# Side-chain swaps in a nanobody against a clostridial RNA 2',3'-cyclic phosphodiesterase

A surface that mixes nonpolar side chains with a lysine and exposed backbone poses a chemical problem: a binder has to cover the oily parts while leaving the polar groups with partners, whether protein or water. The site addressed here, formed by helices and strands of an RNA 2',3'-cyclic phosphodiesterase from Clostridia, was of this kind.

Target sequence: MRLFIGIKTGCEDYLAELQRRLSELGRGRLTERDNLHITLKFLGEVPPHRVKEICGAMAGVSGRPMSLKCLGVHVFNSKGIISCGVGGDTAALRALAAKLEAALETIGFPKENRPFRAHITLARDFRPNPGADVESIPFSGKAFSVKEMILFESAHVGGRLAYLPLYTQQLR

Starting nanobody: QVQLQESGGGLVQPGGSLRLSCAASGSISSFILTGWYRQPPGKQREWVATILQTGTLLYADSVKGRFAISRDNAKNTVYLQMNDLKPEDTAVYYCNALKSSGFSWGQGTQVTVSS

Residues were numbered sequentially along each chain, not by an antibody scheme. All structures and changes in binding were computational predictions, and none was measured. Each variant was made from, and compared with, the working design, meaning the best nanobody up to that point.

## p.Thr54Ile + p.Ser101Pro

Thr54 in CDR2 lay against target Leu166 and hydrogen-bonded to its backbone, while Ser101 in CDR3 had no consistent contact. The variant ranked better, and both swaps were kept. Ile54 retained the packing without the hydrogen bond. Added nonpolar surface or a proline-stiffened loop may have helped, but the two were not separated.

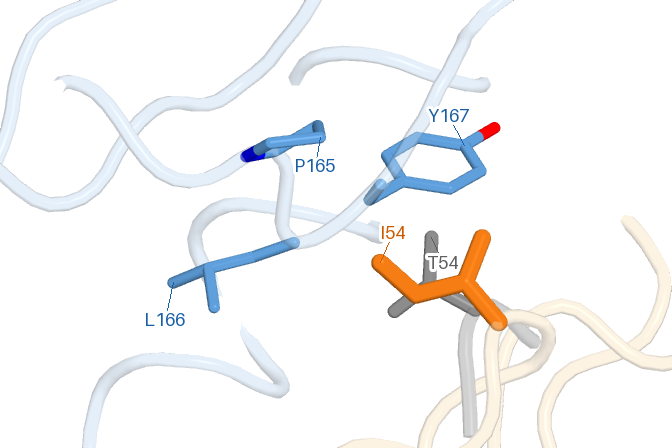
The p.Thr54Ile swap, with the old side chain in gray, the new one in orange, and target Pro165, Leu166 and Tyr167 in blue. Each close-up shows one of several predicted models, with close polar atoms joined by dashes; the description keeps to bonds found in a majority of the models.

## p.Ile32Leu + p.Asn96Ile

Ile32 in CDR1 contacted target Cys55 and Tyr167, and Asn96 in CDR3 grazed target Lys52. Predicted binding was greatly reduced, and the pair was dropped. The nanobody could not be placed reliably. Altered branching at position 32, or loss of a polar group near the lysine, could have been responsible.

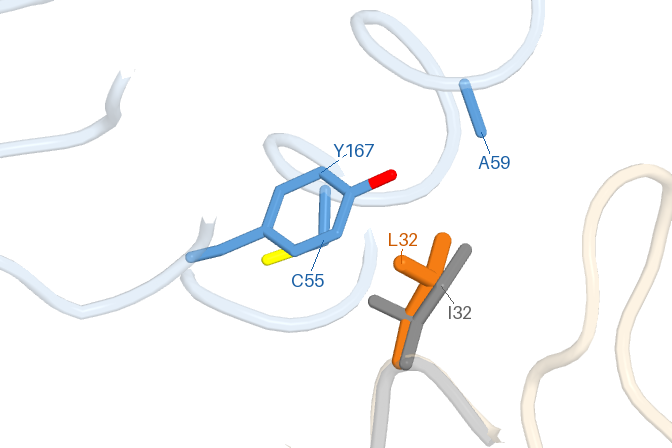
The p.Ile32Leu swap, overlaid on the earlier design's pose, with target Cys55, Ala59 and Tyr167.

## p.Ile32Phe + p.Leu98Met

Ile32 and the CDR3 residue Leu98 both rested on target Cys55, with Ile32 also reaching target Tyr167. This variant ranked far worse and was discarded. No dependable pose emerged. A bulky ring or a longer, more flexible chain may have fitted poorly around the cysteine.

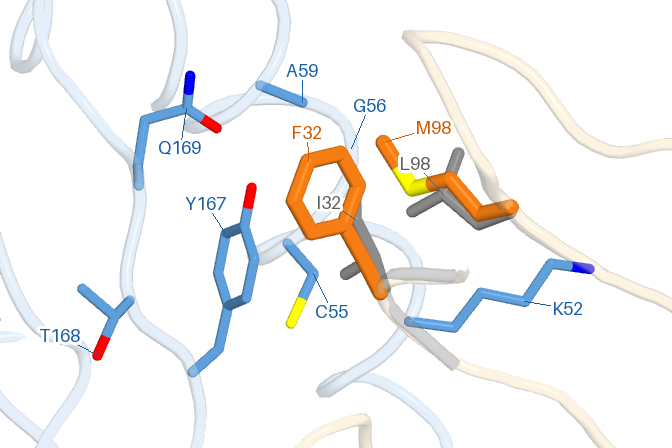
The p.Ile32Phe + p.Leu98Met swaps, overlaid on the earlier design's pose, with target residues including Cys55, Gly56 and Tyr167.

## p.Thr56Val

Thr56 in CDR2 sat against target Leu166. The swap was predicted to be helpful and entered the working design. Valine made the same contact. Because it has nearly the shape of threonine, with a methyl in place of the hydroxyl, the gain probably reflected a better chemical match to the leucine.

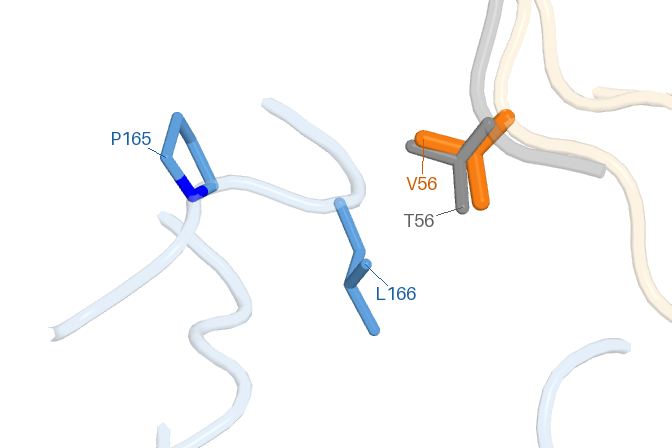
The p.Thr56Val swap beside target Pro165 and Leu166.

## p.Ile28Val

Ile28 in CDR1 had no lasting contact with the target. Predicted binding was essentially unchanged, and isoleucine was retained. Valine did not engage the target either, which likely explained why removing one carbon mattered so little.

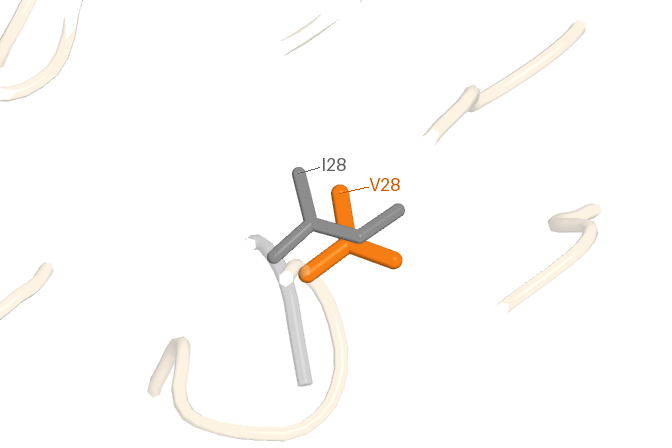
The p.Ile28Val swap, with no target residue near enough to be drawn.

## p.Leu52Ser + p.Ser100Gly

Leu52 in CDR2 leaned on target Leu166, whereas Ser100 in CDR3 only brushed target Ala59. The pair was predicted to be very harmful and was not kept. The modelled complex was too uncertain to assign contacts. A small, polar serine at position 52 plausibly left the target leucine less covered, although that swap was not tested alone.

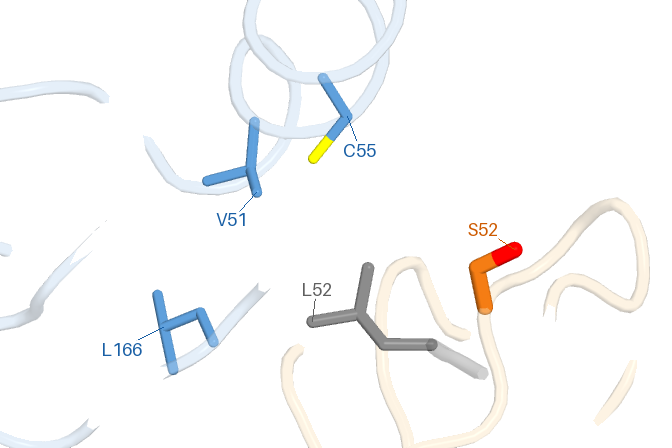
The p.Leu52Ser swap with target Val51, Cys55 and Leu166.

## p.Ser100Gly + p.Gly102Leu

Ser100 lay just within reach of target Ala59, and nearby Gly102 made no regular contact. The variant ranked far worse, so the working design stood. Its position on the target was unresolved. Glycine permits backbone shapes that leucine disfavors, so the swap at 102 may have distorted CDR3.

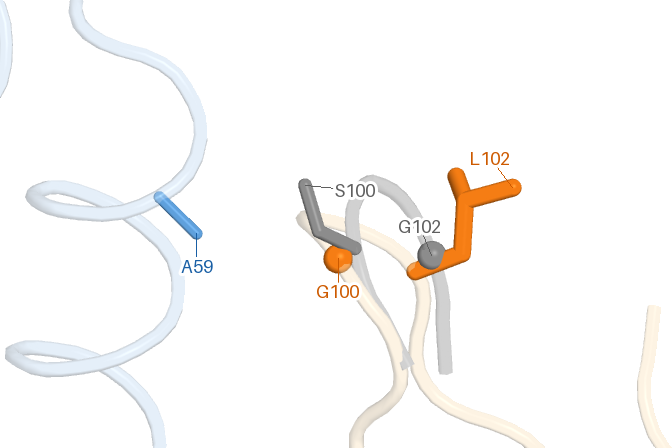
The p.Ser100Gly + p.Gly102Leu swaps with target Ala59.

## p.Thr34Val + p.Ser100Gly

Thr34 in CDR1 had no stable target contact, and Ser100 skimmed target Ala59. Predicted binding was improved, and both swaps were carried forward. Neither new residue added a contact, but binder Asn96 gained a hydrogen bond to target Lys52, suggesting an indirect adjustment of the loops. The presence of Gly100 here also pointed to its partner swaps as the likelier liabilities in the preceding two variants.

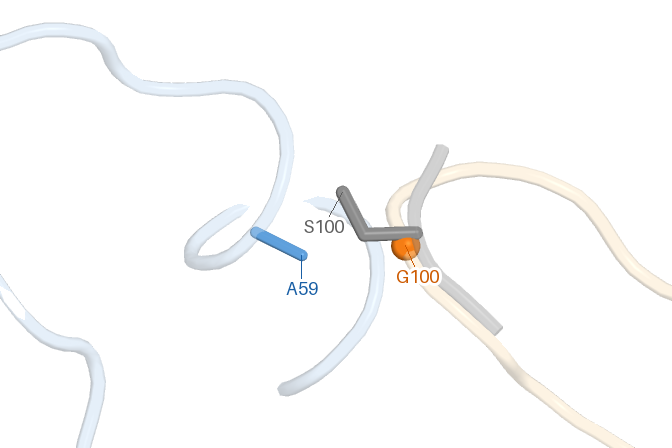
The p.Ser100Gly swap near target Ala59.

## p.Gly100Leu + p.Phe103Leu

Gly100 was in marginal contact with target Ala59, while Phe103 in CDR3 lay against target Lys52. The variant ranked far worse and was set aside. It yielded no trustworthy pose. Leucine may have been a poor substitute for a flat ring against the lysine's hydrocarbon stem, or too bulky at position 100.

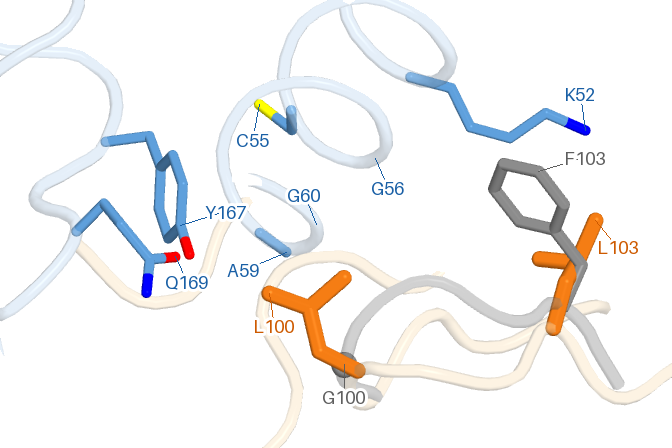
The p.Gly100Leu + p.Phe103Leu swaps, overlaid on the earlier design's pose, with target residues including Lys52, Cys55 and Ala59.

## p.Pro101Leu

Pro101 lightly touched target Gly56, Ala59 and Gly60. This single swap sharply reduced predicted binding, and proline stayed. Leu101 settled on target Ala59 and binder Leu52 reached target Val51, but binder Leu98 lost its contact with target Gly56. The larger side chain may have shifted CDR3 against the helix, at a cost exceeding the value of the new contacts.

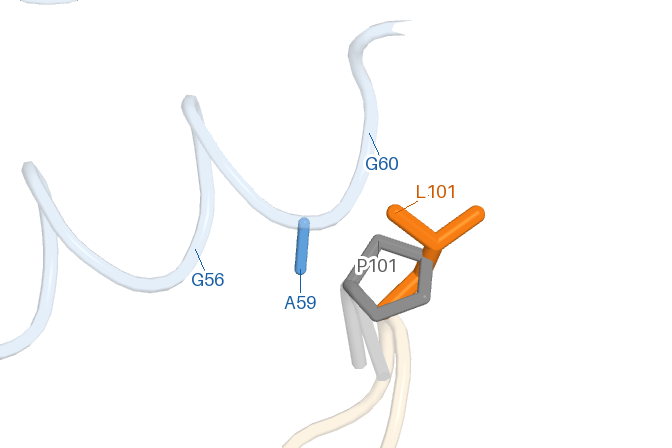
The p.Pro101Leu swap with target Gly56, Ala59 and Gly60.

## p.Leu58Ile + p.Leu98Ala

Leu58 in CDR2 contacted target Met1 and Val51, and Leu98 covered target Cys55 and Gly56. The combination was predicted to be severely harmful and was rejected. No clear binding mode remained. Alanine was probably too short to replace leucine on the helix, though the changed branching at position 58 could also have contributed.

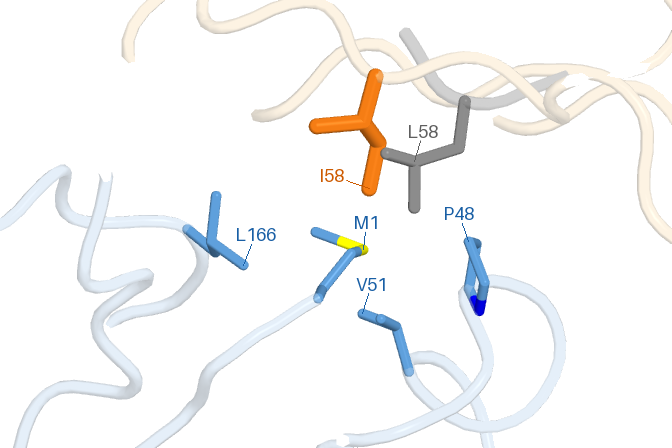
The p.Leu58Ile swap with target Met1, Pro48, Val51 and Leu166.

## p.Ile54Leu + p.Pro101Gly

Ile54 rested on target Leu166, and Pro101 grazed target Gly56, Ala59 and Gly60. The pair was predicted to be harmless but offered no clear gain and was not adopted. Leu54 contacted target Pro165 and Leu166, Gly101 brushed target Ala59, and binder Leu52 moved from target Leu166 to Val51. Unless opposing effects cancelled, neither isoleucine's exact shape nor proline's rigidity was essential.

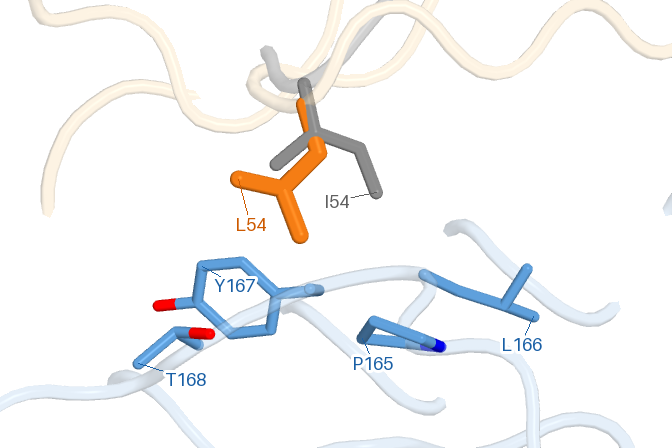
The p.Ile54Leu swap with target Pro165, Leu166, Tyr167 and Thr168.

## p.Phe103Tyr

Phe103 lay against target Lys52. With tyrosine in its place, predicted binding was greatly reduced, so phenylalanine was retained. The pose became unreliable, leaving no contacts to explain the loss. The added hydroxyl may have lacked room or a hydrogen-bonding partner.

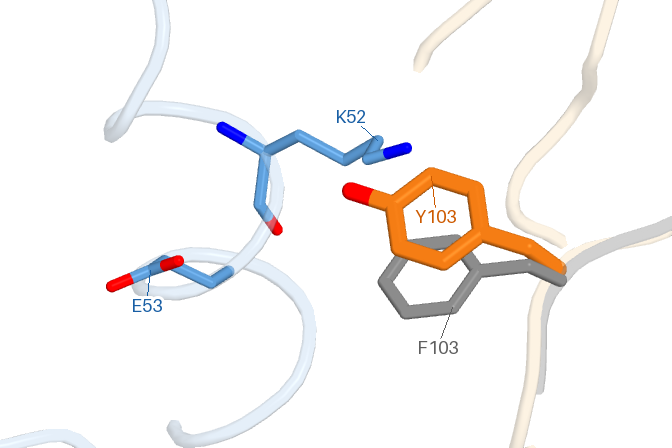
The p.Phe103Tyr swap, overlaid on the earlier design's pose, with target Lys52 and Glu53.

## p.Val34Thr + p.Ile54Thr

These swaps restored two starting threonines, replacing Val34, which had no persistent target contact, and Ile54, which touched target Leu166. The variant ranked worse and was dropped. Thr54 regained its hydrogen bond to the target Leu166 backbone, while binder Asn96 lost its bond to target Lys52. That second bond had appeared and disappeared along with Val34, suggesting that valine supported it indirectly, although neither swap was isolated.

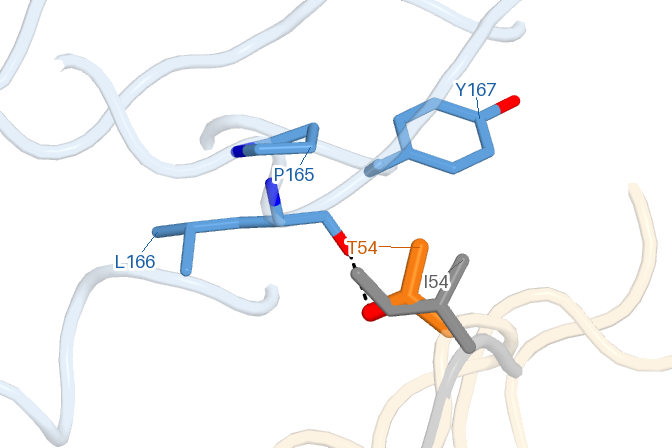
The p.Ile54Thr swap with target Pro165, Leu166 and Tyr167.

## p.Leu98Asn + p.Pro101Ala

Leu98 sat on target Cys55 and Gly56, and Pro101 made glancing contact with target Gly56, Ala59 and Gly60. This variant ranked far worse and was not kept. It could not be positioned with confidence. A polar amide was probably ill suited to this nonpolar patch, but a contribution from Ala101 could not be excluded.

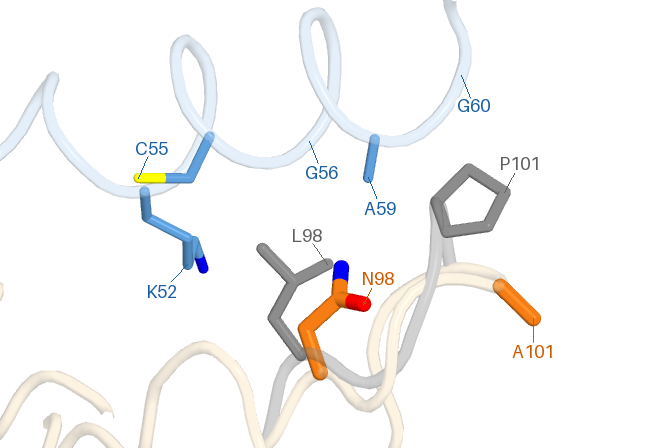
The p.Leu98Asn + p.Pro101Ala swaps, overlaid on the earlier design's pose, with target residues including Cys55, Gly56, Ala59 and Gly60.

## The final design and the preferences of the site

The best design overall carried p.Thr34Val + p.Thr54Ile + p.Thr56Val + p.Ser100Gly + p.Ser101Pro. It ranked far better than the starting nanobody, and its interface was predicted with confidence.

Final nanobody: QVQLQESGGGLVQPGGSLRLSCAASGSISSFILVGWYRQPPGKQREWVATILQIGVLLYADSVKGRFAISRDNAKNTVYLQMNDLKPEDTAVYYCNALKGPGFSWGQGTQVTVSS

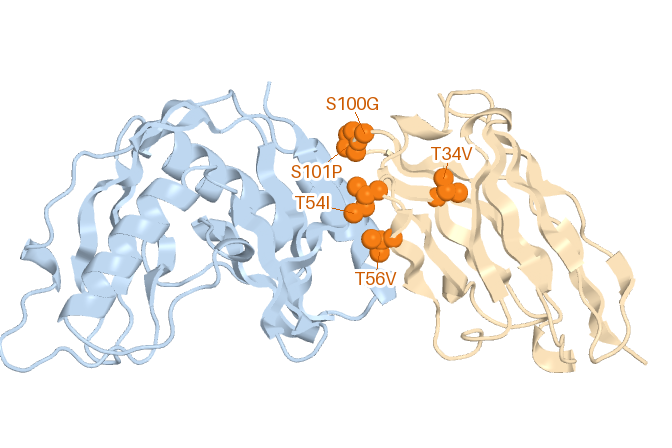
The whole final complex, with the target in pale blue, the binder in pale orange and the side chains that differ from the start as orange spheres.

The predictions favored an aliphatic CDR2, with binder Leu52, Ile54 and Val56 around target Leu166, and binder Leu58 on target Met1 and Val51. Valine at 56 was the only gain shown by a single swap, and leucine appeared acceptable at 54. Target Cys55 was covered by binder Ile32, Leu33 and Leu98. Every variant that altered position 32 or 98 ranked far worse, though each carried two swaps.

Around target Lys52, the favored arrangement combined packing from binder Leu33, Tyr37 and Phe103 with hydrogen bonds from binder Tyr37 and Asn96, the latter perhaps aided by Val34. Framework Trp47 covered target Pro48 and His49 but, like binder Leu33 and Tyr37, was never varied.

The predictions argued most directly against tyrosine at binder position 103 and leucine at 101. Paired swaps also cautioned against small or polar residues at 52 and 98, a nonpolar residue at 96, and added bulk at 100 or 102. Overall, they favored closely fitting nonpolar side chains, polar partners for the lysine, and compact residues at the tip of CDR3.